Researcher: The target is a cyclic nucleotide-binding protein from Thioalkalivibrio, and the site is a mostly helical surface with some loop residues.

Its sequence is: MNELLAIIKEQPFFEDMAPEHRRLLAACAAKCSYTPGTRLMRDHEPTETFWLIREGQVALESPLREGSVAFQTLGPGDILGWSWLLPPYRASYDARAVTDIHTLRFDAGVLRERMEANPAFGYVLMKHFAALIVQRLQAARLQALDIYSHGGPGHGN

The starting minibinder is: SEEEDAGLSPEEKARKAVERRSRHVVKLKKQLKKDFGELDANLQEDEAADSMAKLRAQLMKILPYI

Structure prediction before any mutation:
């Protein structure tokens, strides 16, 4: 527990959370590692997990006709997974380990229950994810919808 | 991506990319915090469950536009 709390406290993503809220997160977390090529999320599948990446790289891949092309690469400090927060609770893209990765894995099913039981916590957690959701969808849309190259690099990359 | 990434190892490029995204997310959070601050003032007179439901609904409204 204290090790997981220490990891969470160090992350900019969680910087404004009260200590009691960080403890609620830590209670739903566990260390988990994956080998290269492991698919952590698959497009359209139900989402019951999210991850904080501690080491390594994860590629986010939009569905394309002739194979997967990464539209974003996540590394240490990044959060993988936001779709567990919003209906229909399904992934919008694939996520694949590029290297060996070390993560904190969060049980999103349990977290949703905790957010229902503690709406103040739920509200704070949703606010923290709001910017991530916007950034991730903007990045995915630029690649998947052929909106790329409209004259400049987006702020989302 | 930015030009100063040229010649970096794949690991360094990934680290720089994370740093840039982190700064962008922080910027977005600051902008949203100002808007959420006004929202909090109006919603926190309601139950906390109501505030969470309203935020979820607002996020669902903006998804088609981003």
């Amino acid at each position: 527990m204290n090790e997981l709390l220490a990891i969470i406290k160090e992350q900019p993503f969680f910087e404004d959370m009260a200590p009691e809220h960080r403890r609620l997160l830590a209670a739903c977390a566990a260390k988990c590692s994956y080998t290269p090529g492991t698919r952590l999320m698959r497009d359209h599948e139900p989402t019951e997990t999210f991850w904080l990446i501690r080491e390594g790289q994860v590629a986010l891949e939009s569905p394309l006709r002739e194979g997967s092309v990464a539209f974003q690469t996540l590394g240490p400090g990044d959060i993988l997974g936001w779709s567990w927060l919003l209906p229909p609770y399904r992934a919008s893209y694939d996520a694949r380990a590029v290297t060996d990765i070390h993560t904190l894995r969060f049980d999103a099913g349990v977290l949703r229950e905790r957010m229902e039981a503690n709406p103040a916590f739920g509200y704070v957690l949703m606010k923290h994810f709001a910017a991530l959701i916007v950034q991730r969808l903007q990045a995915a849309r630029l690649q998947a919808l052929d909106i790329y190259s409209h004259g400049g690099p987006g702020h989302g990359n | 991506s930015e030009e100063e990434d040229a010649g970096l190892s794949p690991e360094e490029k990934a680290r720089k990319a994370v740093e840039r995204r982190s700064r962008h997310v922080v910027k977005l959070k600051k902008q949203l915090k100002k808007d959420f601050g006004e929202l909090d003032a109006n919603l926190q007179e309601d139950e906390a469950a109501d505030s969470m439901a309203k935020l979820r609904a607002q996020l669902m409204k903006i998804l088609p536009y981003i």

What are the variants judged on?

Modeller: Every structure is computed, and every verdict on binding rests on a predicted score for the interface, with nothing measured.

Researcher: The first substitution is L32F, in the binder's first helix. What does L32 touch, and what happens?

Modeller: The start has no reliable pose, so its contacts are unknown. L32F is predicted to bind far better and becomes the current lead. F32 rests on target A130 and V134, suggesting that the larger ring covers this hydrophobic patch well enough to settle the binder.

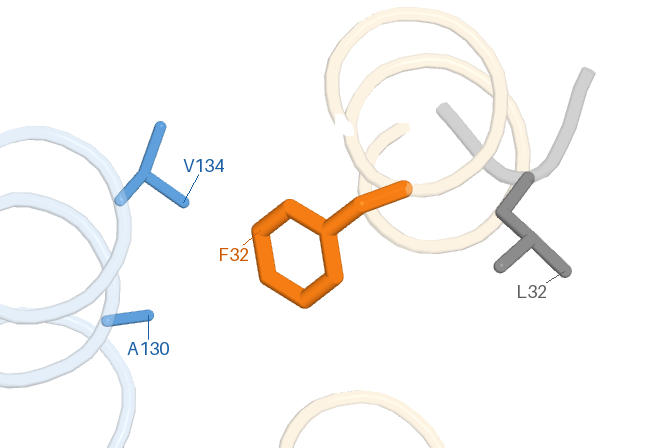
L32F beside target A130 and V134, with the old side chain gray, the new one orange and target residues blue. In every panel, a dashed line is a polar contact in that particular model; only those that persist from model to model count as bonds in the text.

Researcher: What about S22V, where the serine lies against target R141?

Modeller: The score is about level, so the lead stays. V22 meets target L145 instead, perhaps trading one contact for an equivalent one.

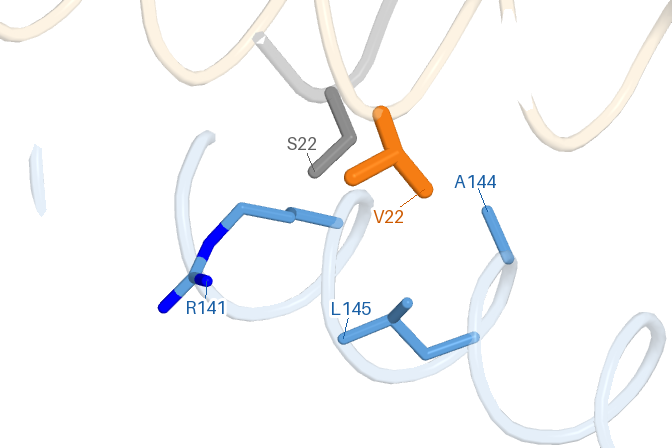
S22V with target R141, A144 and L145.

Researcher: In the binder's second helix, L55 sits against target Y123, M126 and K127. How does L55W fare?

Modeller: It scores far below the lead and is dropped. The binder can no longer be placed with confidence, probably because tryptophan is too bulky for that space.

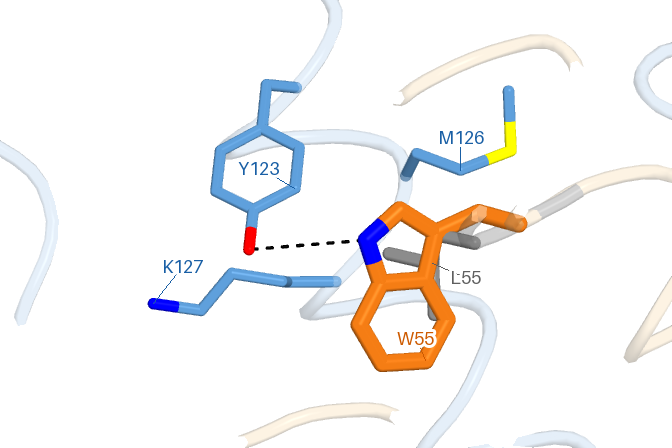
L55W with target Y123, M126 and K127.

Researcher: Binder L39, in the first helix, also contacts target Y123. And L39F?

Modeller: The modelled interface deteriorates sharply, so leucine stays. F39 only grazes Y123; the rigid ring may be unable to fit where leucine does.

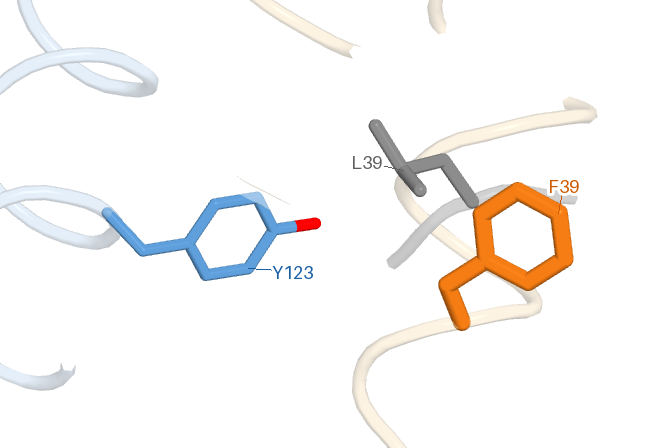
L39F with target Y123.

Researcher: F36D replaces a first-helix ring that leans on target K127. What follows?

Modeller: It is predicted to diminish binding and is set aside. The pose shifts, and D36 contacts and hydrogen-bonds to target Y123. Binder R21 gains a hydrogen bond to the target's T73 backbone, a salt bridge with D78 and contact with Q135. However, binder A14 and V18 leave target Y148, and V18 also leaves L145. The new polar contacts apparently do not repay the lost packing.

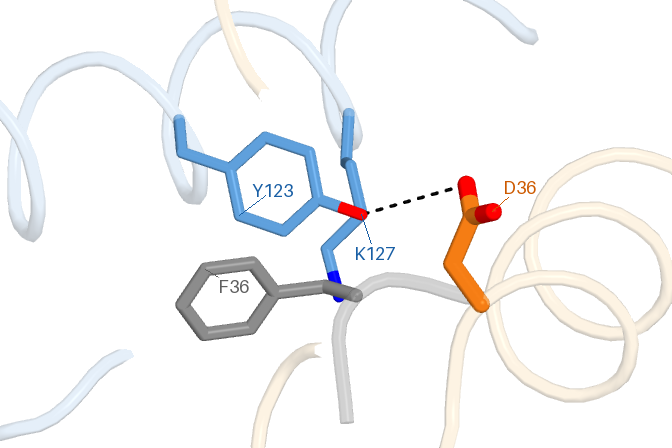
F36D with target Y123 and K127.

Researcher: On the same helix, V25 touches target L137 and R141. What does V25E do?

Modeller: That variant is inferior by the score and is not kept. E25 forms a salt bridge with R141, but the L137 contact goes, and binder V18 loses target Y148. Nonpolar packing seems worth more here than a charge pair.

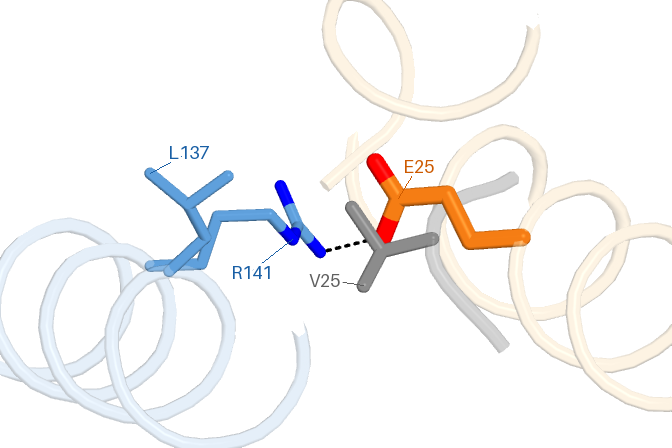
V25E with target L137 and R141.

Researcher: And A14I, where the alanine meets target Y148?

Modeller: Predicted binding hardly changes, and the lead stands. I14 just brushes target A144 and Y148. Binder I66 gains target I133 while binder V18 loses Y148, changes that may cancel.

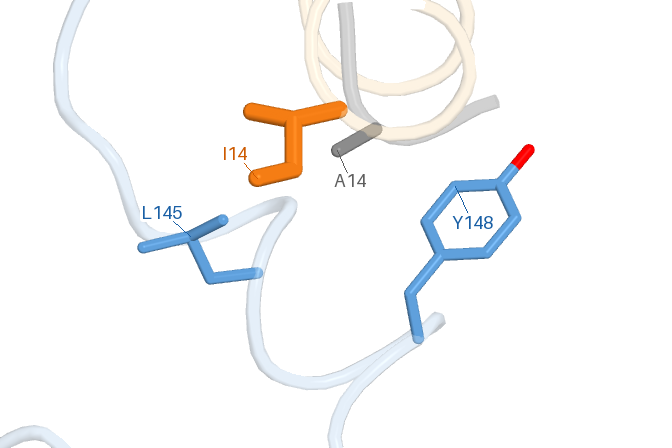
A14I with target L145 and Y148.

Researcher: Take R15E/A49L/L59P. Binder R15 grazes target Y148; in the second helix, A49 touches target P119, and L59 contacts target L86, M126, A130 and I133.

Modeller: It is predicted to bind far worse and is discarded. No dependable pose emerges. Proline could disrupt the helix and remove leucine's packing, but the substitutions are not separated here.

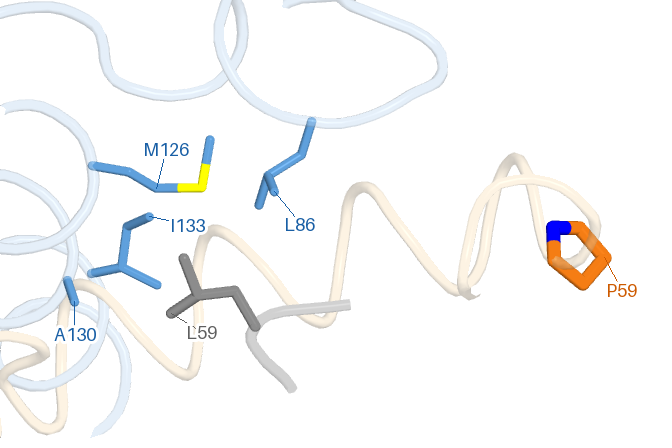
L59P with target L86, M126, A130 and I133.

Researcher: How about R15Q/A48E/R56K? Besides R15, this changes A48, on target P119 and A120, and R56, which contacts target P87 and M126, hydrogen-bonds to the L85 backbone and pairs with E116.

Modeller: This scores far below the lead, which is retained. The pose again becomes uncertain. Lysine may not reproduce arginine's polar network, or glutamate may crowd a close approach; neither can be singled out.

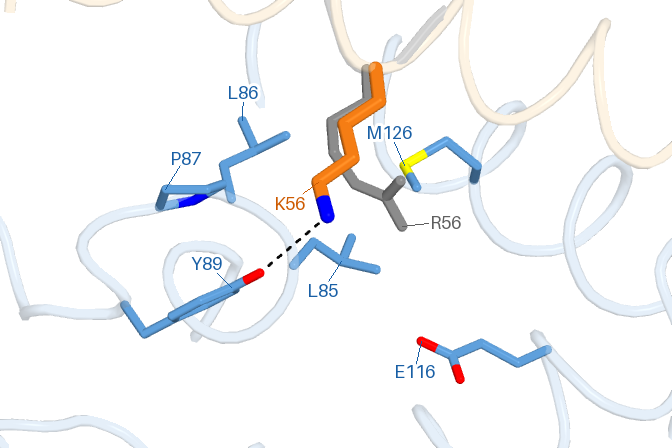
R56K with target L85, L86, P87, Y89, E116 and M126.

Researcher: Second-helix M52 reaches target M115, G122, Y123 and M126. What comes of M52V?

Modeller: The two score about alike, and methionine stays. V52 keeps only G122 and Y123, while binder A14 and A48 lose target Y148 and A120, respectively. The contacts do not explain why this costs so little.

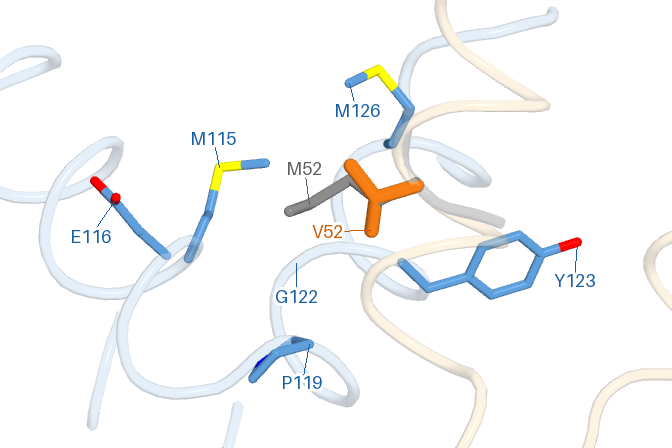
M52V with target M115, E116, P119, G122, Y123 and M126.

Researcher: And A49D, at the alanine facing target P119?

Modeller: The modelled interface deteriorates, so it is not adopted. D49 still touches P119. Possibly a charge is costly beside that nonpolar ring, or aspartate supports the helix less well.

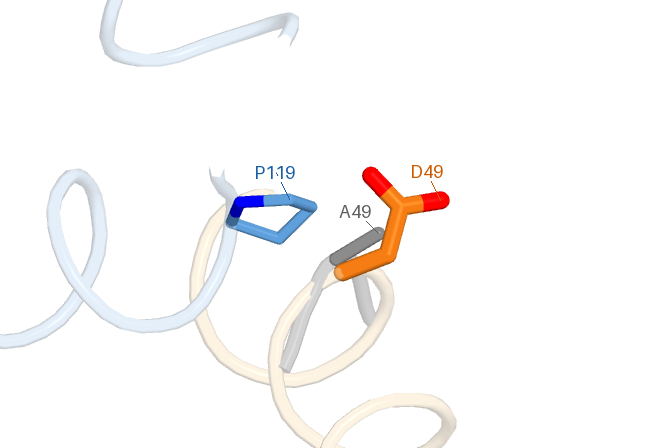
A49D with target P119.

Researcher: In the loop between the binder's helices, L43 contacts target Y123. What about L43Y?

Modeller: It is predicted to boost binding greatly and becomes the current lead. Y43 also lies against Y123, and binder E45 now reaches target A120. An aromatic ring plausibly matches the target's tyrosine better.

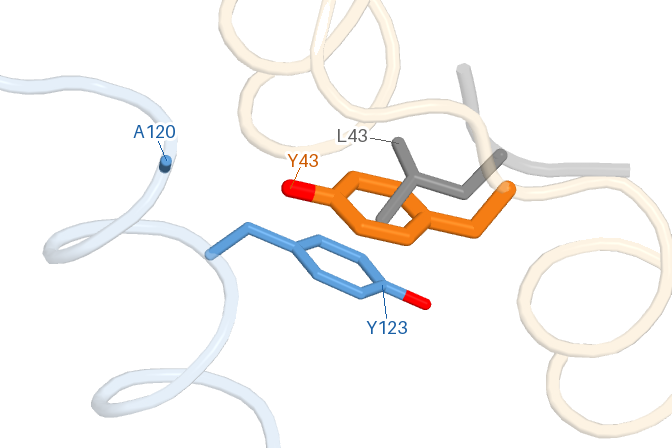
L43Y with target A120 and Y123.

Researcher: In this lead, F32 rests on target V134. How does F32V compare?

Modeller: It scores below the lead, so phenylalanine remains. V32 scarcely reaches V134, and binder S22 loses target R141, hydrogen bond included, and L145. Binder F36 and L55 gain target A130, and binder D40 gains target K127, evidently without compensating. As with the starting leucine, the side chain seems too small.

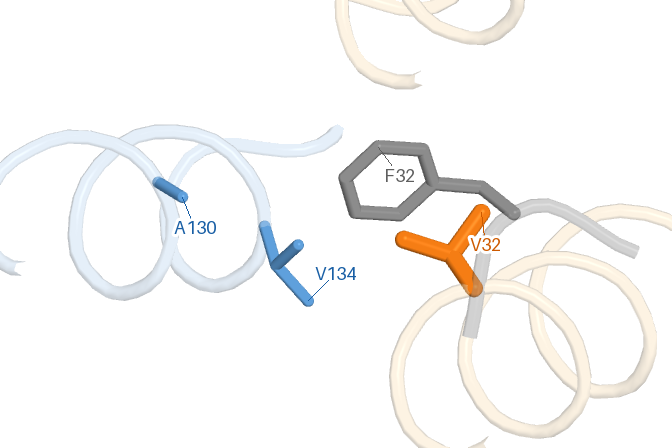
F32V with target A130 and V134.

Researcher: Binder K29, about a helical turn away, also touches V134. And K29I?

Modeller: There is no real change in score, so the lead holds. I29 spreads over target V134, L137 and Q138, and binder R15 gains target Y148. Binder I62 and I66 lose target I133 and R136, respectively, which may offset that.

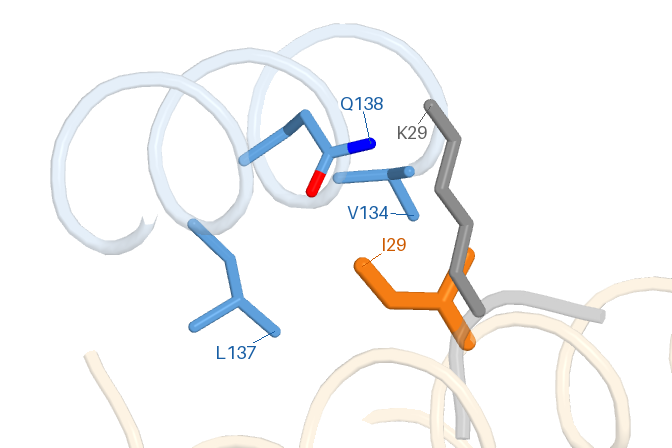
K29I with target V134, L137 and Q138.

Researcher: Y43F removes the hydroxyl from the ring against target Y123. What is the result?

Modeller: Predicted binding is much the same, and tyrosine stays. F43 keeps the contact, suggesting that the advantage over leucine comes from the ring.

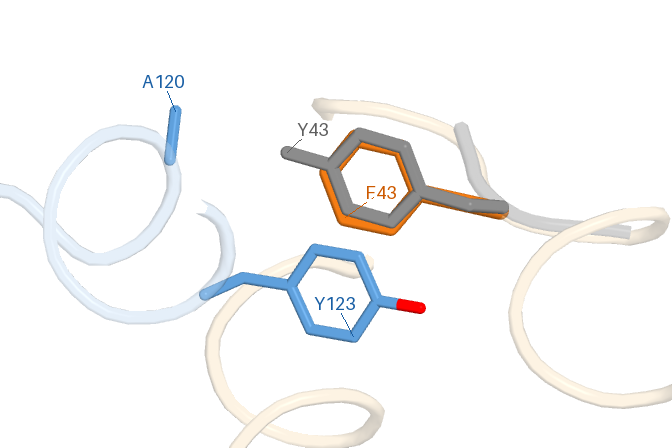
Y43F with target A120 and Y123.

Researcher: Consider K29I/S51A/L63T. Binder K29 touches target V134; in the second helix, S51 meets target Y123, and L63 meets target W82 and L86.

Modeller: The variant is superior by the score and becomes the current lead. I29 contacts target L137 and Q138, A51 keeps Y123, and T63 adds target I133 to W82 and L86. Binder R15 gains target Y148, and binder R56 gains L86 and a hydrogen bond to the target's L85 backbone, while binder M52 loses Y123. Since K29I alone is neutral, the gain presumably needs at least one of the other substitutions, though neither is isolated.

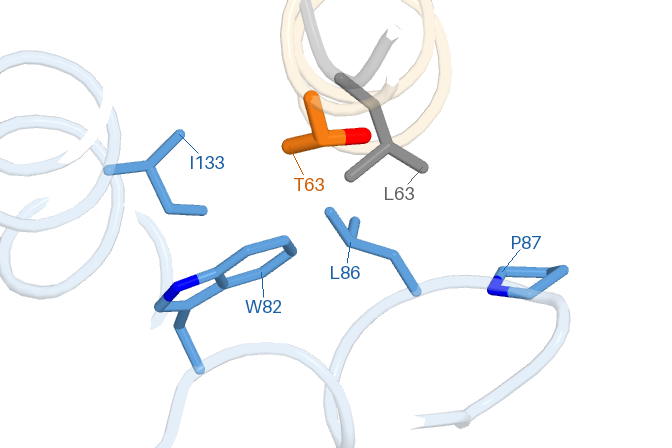
L63T with target W82, L86, P87 and I133.

Researcher: At the binder's C-terminus, I66 touches target W82, Y93, R136 and L137. What does I66L do?

Modeller: The score barely moves, so isoleucine is kept. L66 loses Y93 but holds the rest, so either hydrophobic shape appears acceptable.

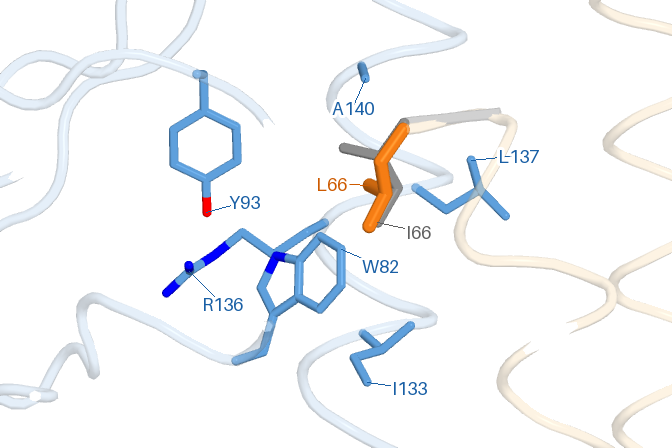
I66L with target W82, Y93, I133, R136, L137 and A140.

Researcher: Which design is best overall?

Modeller: The one carrying K29I/L32F/L43Y/S51A/L63T, which is predicted to bind far better than the start and has a confidently modelled interface.

Its sequence is: SEEEDAGLSPEEKARKAVERRSRHVVKLIKQFKKDFGELDANYQEDEAADAMAKLRAQLMKITPYI

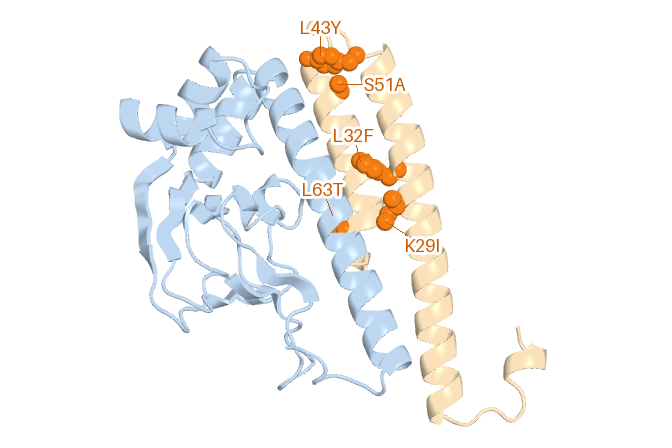
The final complex, with the target pale blue, the binder pale orange and side chains that differ from the start as orange spheres.

Researcher: What does this target want from a binder?

Modeller: The predictions favor aromatic rings at binder position 32, over target A130 and V134, and at 43, against target Y123. Around them, they favor nonpolar packing from binder V25 and F36, leucine at 39 and 55, and alanine at 49. Binder R56, pairing with target E116 and the L85 backbone, and binder L59, on target L86, A130 and I133, look worth keeping, though that evidence comes from combined substitutions. Binder I29, A51 and T63 are favored as a set, while positions 14, 22, 52 and 66 tolerate the alternatives tried.

The predictions disfavor a smaller side chain at 32, bulky rings at 39 or 55, acidic residues at 25, 36 or 49, and probably proline within the second helix. Where a new salt bridge comes at the expense of nonpolar packing, they favor keeping the packing.